# Substitutions in a nanobody against a Nocardiaceae exonuclease domain-containing protein

The target, an exonuclease domain-containing protein from Nocardiaceae: MSVDGFVFVDLETTGTRAAEHEILEIGFALYSVDLEPVERFEMLAVTTGTAVLIERVRNDPAYDFITRMHTKNGLFAELEKQLVTLGDNVPEDLSGYESEIVDILARWGVDESTPLCGCSHRMDREFLDRWLPKVEAMFSYRMIDARSFCEAGAILDAGRTAERLQLVDEYGTANHRVAEDIHYAANLLRVFHDRAPIPFGA

The starting nanobody, numbered sequentially along its chain: QVQLQESGGGLVQPGGSLRLSCAASGSVSSIKAMGWYRQPPGKQREWVATIIGKLIISYADSVKGRFAISRDNAKNTVYLQMNDLKPEDTAVYYCNAYTEGGDSWGQGTQVTVSS

The two are predicted to dock like this:
């Protein structure tokens, strides 16, 4: 059965270019037709190369912003802990997760008619195409980008849009972790369709 | 053709703990994911936690940090450790297994957190 509602994505990465950068965290969430959370999964994208990757990023001045961000939000520490937790079960590359991700998305009813939802997620989709191409291919080429409503609103009614963004921010801000960032994207979509935001963690 | 049997529910005071179990039998090799859902009084069933394969575990925001899902593959059993229980955790808790043929559900076990 096809999805009844919305499927959101967010990725955390080492940068903005799929050809040069790698995925660190993956999140997908199912929302109802009323834009209420139904189910979510999130995962740390650890592979046998992750320890070397983190060290390289930390030691490269070109990544200073990424390093500060993922140190502050705890992502690097969680990746290192997950490497220990998984031990011998750590896959060699992201393809080792792909069938499990496909299974849960299929359970939600994702098929080629399902638009991919998110916020400024064209970049995320490029990373999926590079690193998890079977996951990317499950979705329609169409997207629902919550940022587009903000951009249009800023042109059409800047004052109302500023009020809407302030309201969303009161219910939780993006912090470059997939669960919080998906929640933010869903609240943007809610507010621009005259629905109250939902508190993070409710 | 998967049968699920929950156990471990009961009455507990706020701040207390319970551990739910869900034993799977039948065509257990067809199971792709297992999880817990709950139905609070007068509300629709809501997702609590999922474990997929060996690698992916996820939680609803309302329980993250308080609940832990785990699995014993040798026994085909999934557990839900529930700590720091609150009155809003009161619900019938259902075990779920996702298979090629769709979802299988247990009969449910009542958890009551008295205020």
């Amino acid at each position: 059965m096809s999805v009844d509602g919305f499927v959101f994505v967010d990725l955390e990465t080492t940068g903005t270019r799929a050809a040069e950068h790698e995925i660190l965290e993956i999140g997908f969430a199912l929302y109802s037709v009323d834009l209420e959370p139904v189910e979510r999964f999130e995962m740390l994208a650890v592979t046998t190369g992750t320890a070397v990757l983190i060290e390289r990023v930390r030691n490269d001045p070109a990544y200073d912003f990424i390093t500060r961000m993922h140190t502050k939000n705890g992502l690097f520490a969680e990746l290192e802990k997950q490497l220990v937790t998984l031990g011998d079960n750590v896959p060699e590359d992201l393809s080792g997760y792909e069938s499990e991700i496909v299974d849960i998305l299929a359970r939600w009813g994702v098929d080629e008619s399902t638009p991919l939802c998110g916020c400024s997620h064209r970049m995320d989709r490029e990373f999926l195409d590079r690193w998890l191409p079977k996951v990317e291919a499950m979705f329609s080429y169409r997207m629902i980008d919550a940022r587009s409503f903000c951009e249009a609103g800023a042109i059409l009614d800047a004052g109302r849009t500023a009020e809407r963004l302030q309201l969303v921010d009161e219910y939780g801000t993006a912090n470059h972790r997939v669960a919080e960032d998906i929640h933010y994207a869903a609240n943007l979509l809610r507010v621009f369709h005259d629905r109250a935001p939902i508190p993070f963690g409710a | 053709q998967v049968q699920l049997q929950e156990s471990g529910g009961g009455l507990v005071q706020p701040g207390g703990s319970l551990r739910l179990s869900c034993a799977a039998s039948g065509s257990v090799s067809s199971i792709k994911a297992m999880g817990w859902y709950r139905q609070p009084p007068g509300k629709q069933r809501e997702w609590v936690a999922t474990i997929i394969g060996k690698l992916i575990i996820s939680y609803a925001d309302s329980v993250k940090g308080r609940f832990a899902i785990s699995r014993d593959n040798a026994k085909n059993t999934v557990y839900l450790q529930m700590n720091d229980l609150k009155p809003e955790d009161t619900a019938v808790y259902y075990c779920n297994a996702y298979t090629e043929g769709g979802d299988s559900w247990g009969q449910g076990t009542q958890v009551t957190v008295s205020s």

All structures and outcomes described here are computed predictions, not laboratory measurements.

## Y98S

The binder's Y98, in CDR3, rests against target R107. Replacing it with serine is predicted to be very harmful, and the design has no reliable pose. An aromatic ring offers arginine a broad surface that serine probably cannot replace. The starting design remains the parent, from which the next design is made.

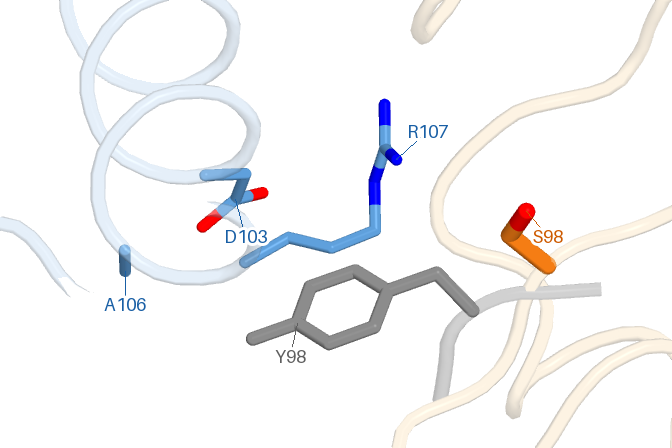
Y98S beside target D103, A106 and R107, with the old side chain in gray, the new one in orange and target residues in blue. Only one of the repeated predictions is pictured each time, with dashes for its possible hydrogen bonds; some don't hold up in repeat predictions, and the text doesn't count them.

## I57F

In CDR2, I57 only grazes target E42. Phenylalanine here is predicted to be harmful, leaving the binder's placement uncertain. So light a contact does not explain the result, and the substitution is dropped.

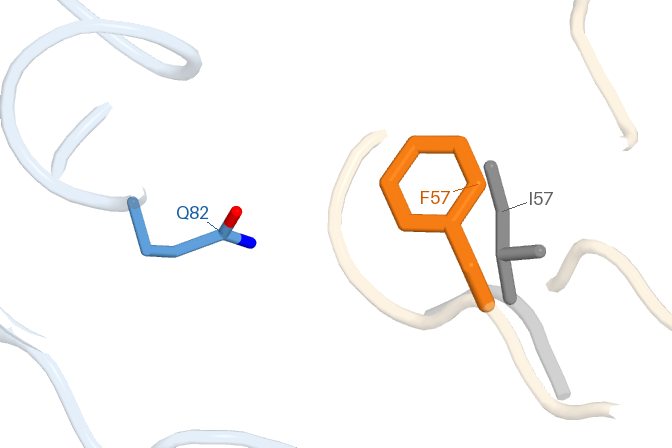
I57F, shown with target Q82.

## G53D and N96D

This design puts aspartate at G53 in CDR2, which brushes target E100, and at N96 in CDR3, which hydrogen-bonds to target R107. The pair is predicted to be very harmful, and no dependable pose emerges. The binder's D96 could in principle pair with arginine, while its D53 might repel the glutamate, but their effects cannot be separated. Neither is kept.

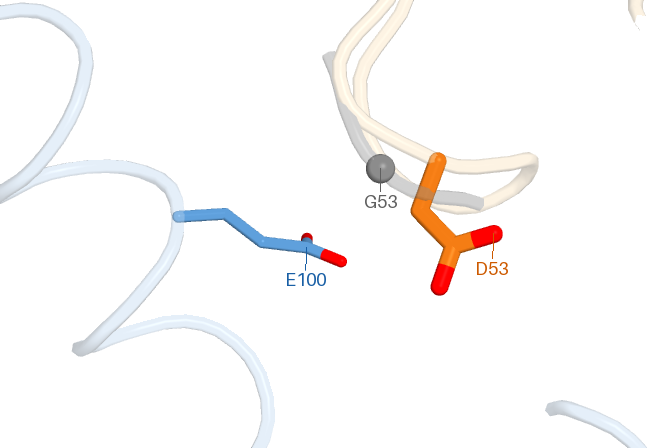
G53D near target E100.

## Y98Q

Glutamine now replaces the binder's tyrosine that lies against target R107. The prediction is again a very harmful change with no settled pose. Glutamine is longer than serine and can form hydrogen bonds, but those properties apparently do not make up for the ring. The parent stands.

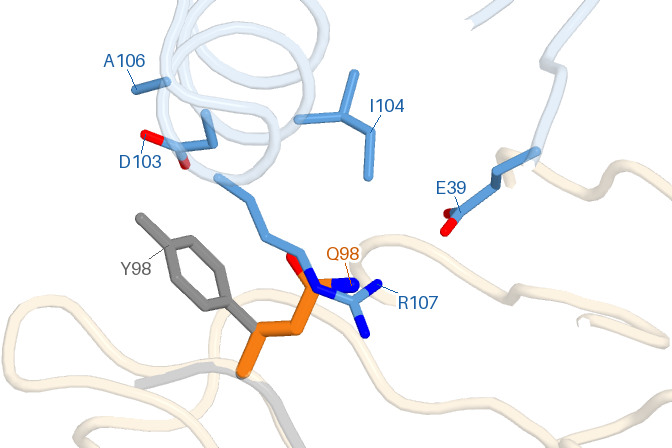
Y98Q laid onto the parent's pose, with target E39, D103, I104, A106 and R107.

## G53A and Y59W

Both substitutions enlarge CDR2 residues: G53 skims target E100, and Y59 hydrogen-bonds through its backbone to target R40. Together they are predicted to be very harmful, and both are discarded. With no trustworthy pose, the cause is unclear. Tryptophan retains the backbone groups of tyrosine, so the old contacts alone do not settle it.

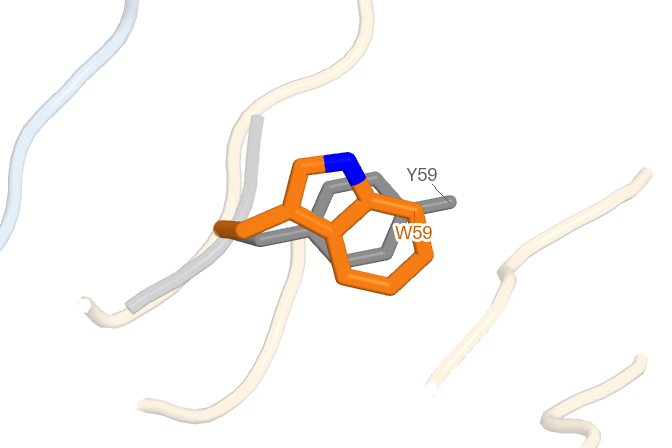
Y59W, with no target residue close enough to be drawn.

## S58D

S58 in CDR2 hydrogen-bonds to the backbone of target R40 and touches F41, both on a strand. Aspartate is predicted to be very harmful, and the model cannot place the design with confidence. The substitution removes a hydrogen-bond donor and brings negative charge toward a strand that carries E39 and E42; either could be responsible. Serine stays.

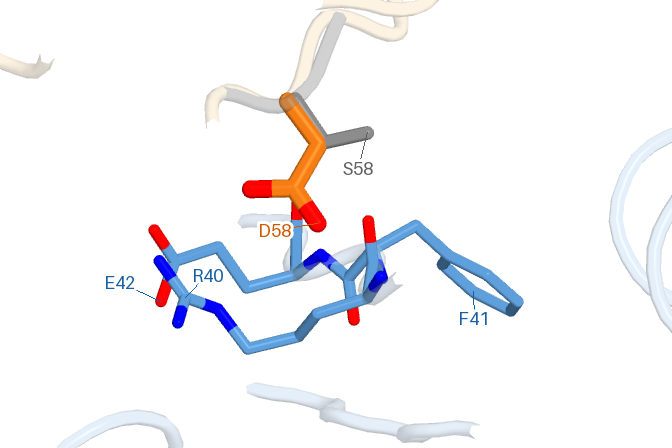
S58D laid onto the parent's pose, beside target R40, F41 and E42.

## I52V

I52 in CDR2 lies against E100 and I104 on a target helix. Shortening it to valine is predicted to be helpful, and this design becomes the parent.

V52 keeps both contacts, and the binder's I56 gains a backbone hydrogen bond to target E100. In exchange, the binder's Y59 loses its bond to target R40, and its D61 leaves target F200. The smaller side chain may let CDR2 settle more comfortably against the helix.

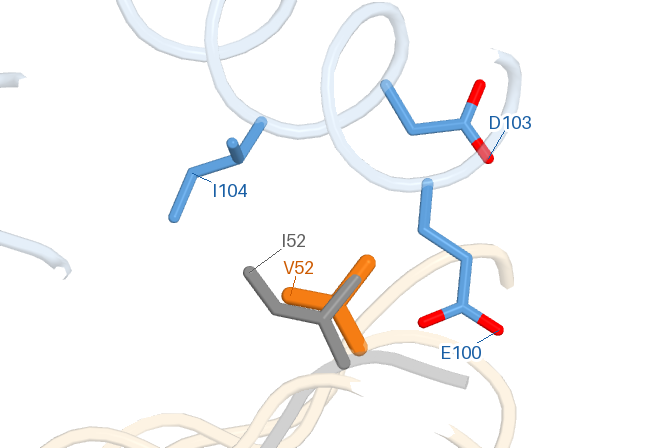
I52V facing target E100, D103 and I104.

## S58D alongside V52

In the new parent, the binder's S58 still bonds to the backbone of target R40 and touches F41. Once more aspartate is predicted to be very harmful, giving no reliable pose, and it is dropped. The repeat suggests that the mismatch is local and independent of the change at position 52.

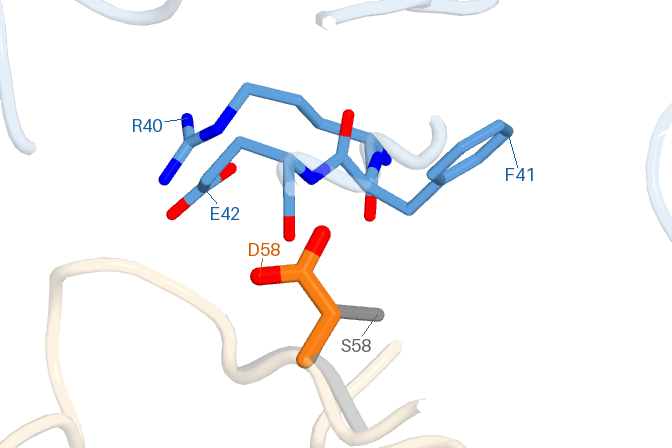
S58D laid onto the V52 parent's pose, with target R40, F41 and E42.

## I56A

The binder's I56, in CDR2, nestles among target F41, M43, E100 and I101, and its backbone bonds to E100. Trimming it to alanine is predicted to be very harmful, with the pose left unresolved. Isoleucine probably fills a largely hydrophobic space between strand and helix that a methyl group cannot. It is retained.

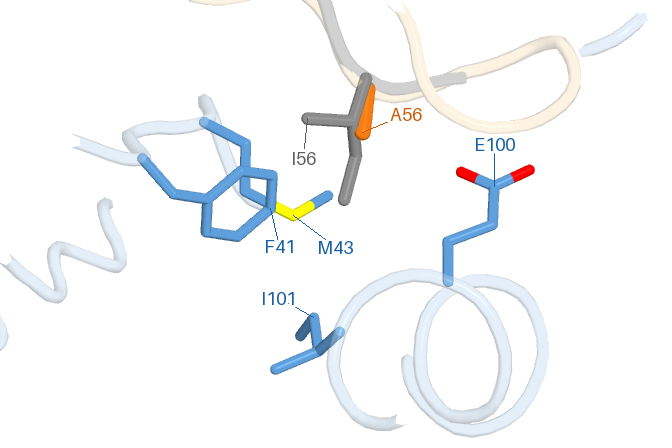
I56A among target F41, M43, E100 and I101.

## G53N

Here the binder's G53, at the fringe of target E100, is changed alone. Asparagine is predicted to be harmful and is not carried forward.

N53 does hydrogen-bond to target E100. The binder's S58 and Y59 also gain bonds to the target strand, and its D61 regains target F200. However, binder K54 loses its backbone bond to target E100, T50 its bond to target E39, and L55 its contact with target P91. Every design with a side chain at 53 fares worse, so the loop may depend on glycine's small size or flexibility.

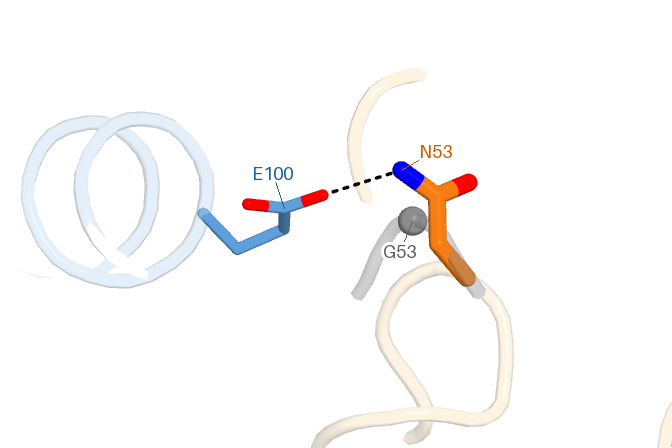
G53N next to target E100.

## Y98K

In this parent, the binder's Y98 both leans on target R107 and hydrogen-bonds to its backbone. For lysine, the predicted effect is very harmful, with no convincing pose, so tyrosine stays. Charge repulsion may contribute, but neutral replacements also fare badly, making loss of the ring the likelier common cause.

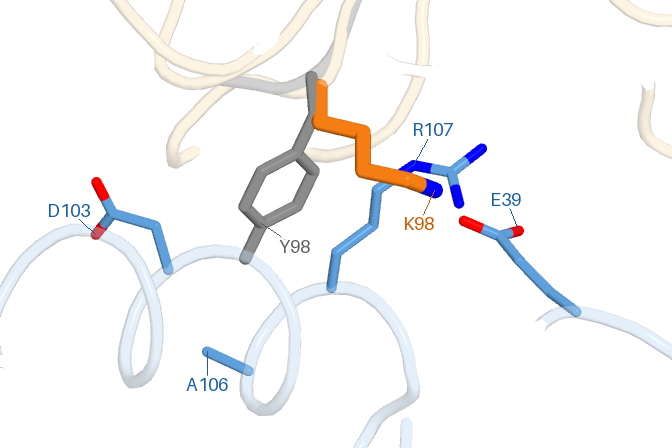
Y98K laid onto the parent's pose, with target E39, D103, A106 and R107.

## L55R

L55 in CDR2 touches target L86, P91, Y97 and E100, and bonds to E100 through its backbone. Arginine is predicted to be helpful, and the design takes over as parent.

R55 keeps the contacts with target L86 and Y97, forms a salt bridge with E100, and hydrogen-bonds to the backbones of N89 and G96. The binder's K54 and I56 lose their backbone bonds to target E100, and I56 leaves target I101. Meanwhile binder S58 bonds to the backbone of target E42, and Y59 and D61 recover target R40 and F200, respectively. Arginine probably suits this site because its stem preserves some nonpolar contact while its charged tip reaches polar partners.

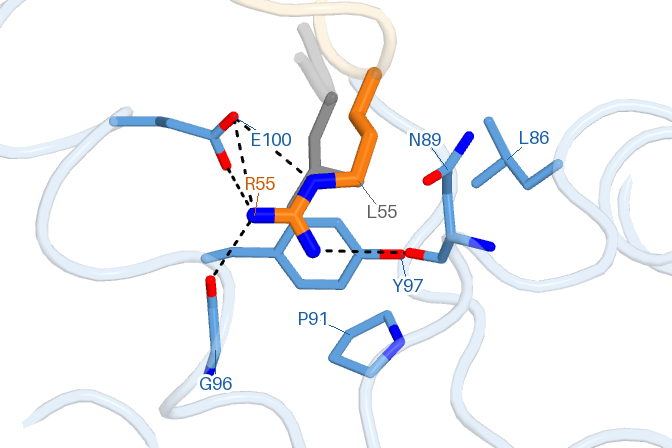
L55R among target L86, N89, P91, G96, Y97 and E100.

## S58G and Y98I

Glycine replaces the binder's S58, now bonded to the backbone of target E42, and isoleucine replaces its Y98, which lies against target R107. This combination is predicted to be very harmful, yields no secure pose and is set aside. Losing either the hydroxyl or the ring could matter, and the design cannot tell them apart.

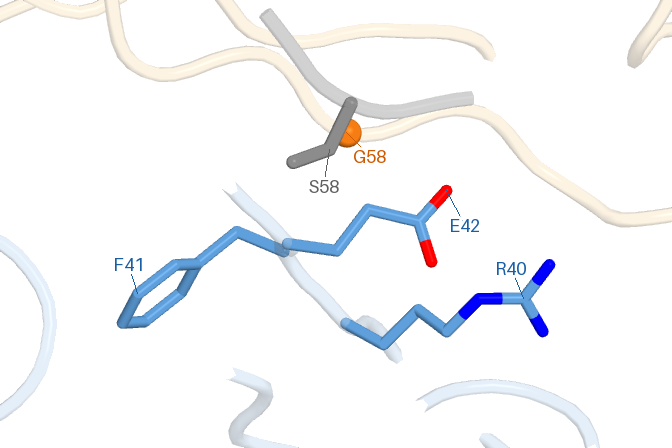
S58G beside target R40, F41 and E42.

## A33I and G101S

A33 in CDR1 just reaches target I104, while G101 in CDR3 has no lasting target contact. Changing them to isoleucine and serine is predicted to be helpful, and both pass into the parent.

I33 spreads across target D103, I104 and R107, whereas S101 still has no stable partner. The binder's Y37 and V52 gain packing against target E39 and F41, respectively, and its R55 leaves target L86. Fuller coverage of the helix is a plausible reason for the gain, although neither substitution is tested alone.

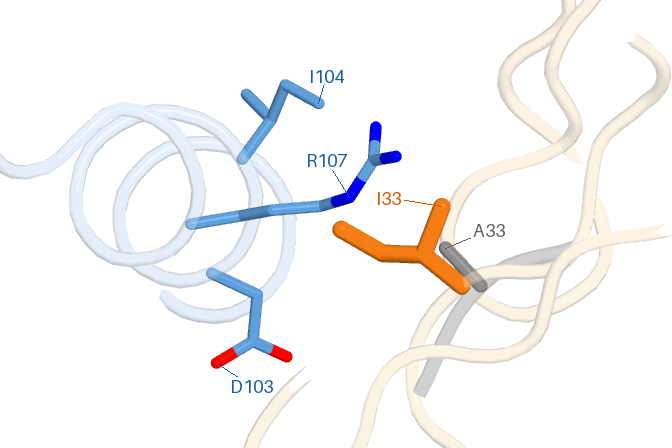
A33I against target D103, I104 and R107.

## I33A and R55L

Two binder residues revert: I33, which covers target D103, I104 and R107, and R55, which engages target N89, G96, Y97 and E100. The double reversal is predicted to be very harmful, so the parent is unchanged.

A33 makes no lasting contact. L55 touches target N89, P91, Y97 and E100, but lacks arginine's salt bridge and side-chain hydrogen bonds. The backbones of binder residues 54 to 56 bond to target E100 again, while binder Y37 and V52 lose their added packing. Those restored bonds apparently do not compensate, and neither does S101, which is still present.

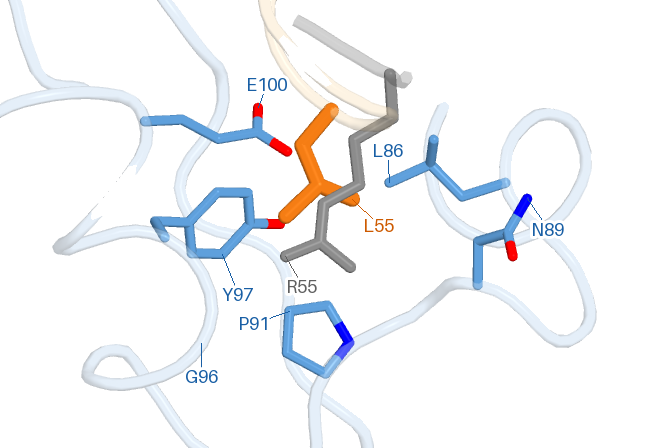
R55L with target L86, N89, P91, G96, Y97 and E100.

## K32S and I56F

K32 in CDR1 forms a salt bridge with target D103, and I56 in CDR2 sits among target F41, M43, Y97 and E100. Serine and phenylalanine at these positions are together predicted to be very harmful, and neither is kept.

The binder adopts a different pose, with S32 grazing target E151 and F56 against target I155. The lost charge pair, crowding by the ring, or both may disfavor the original site.

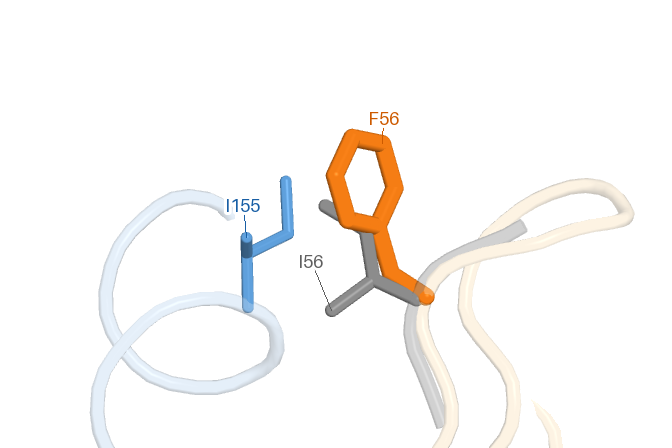
I56F near target I155, with the parent laid onto the new pose.

## The best design

The best design carries A33I, I52V, L55R and G101S. It is predicted to be a large improvement on the start, with a confidently modelled interface.

Its sequence: QVQLQESGGGLVQPGGSLRLSCAASGSVSSIKIMGWYRQPPGKQREWVATIVGKRIISYADSVKGRFAISRDNAKNTVYLQMNDLKPEDTAVYYCNAYTESGDSWGQGTQVTVSS

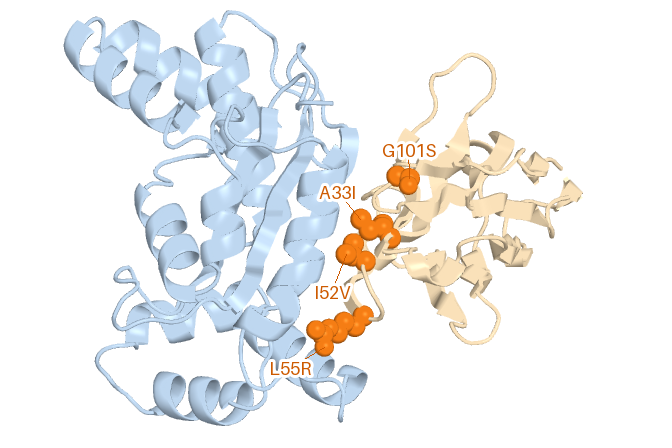
The final complex, with the target in pale blue, the binder in pale orange and side chains that differ from the start as orange spheres.

## What the target wants

Along the target helix bearing E100, D103, I104 and R107, the predictions favor close packing supported by complementary charges. Tyrosine at binder position 98 is preferred to every replacement tried, and arginine at 55 pairs with target E100 while reaching nearby backbone groups. Aliphatic side chains of suitable size fill in: valine at 52, isoleucine at 56 and probably isoleucine at 33. The binder's K32 pairs with target D103, and its Y37, N96 and D103 surround target R107, though none of these is tested alone.

On the target strand from E39 to M43, the predictions favor a small hydrogen-bond donor, serine, at binder position 58. The binder's Y37, W47, Y59, D61 and K64 also line this strand, with the last two forming salt bridges to target R40 and E42.

The predictions disfavor losing the ring at binder position 98, placing aspartate at 58, shrinking 56 to alanine, enlarging 57 to phenylalanine and adding a side chain at 53. As G53N shows, a new hydrogen bond need not help when neighboring contacts shift to accommodate it.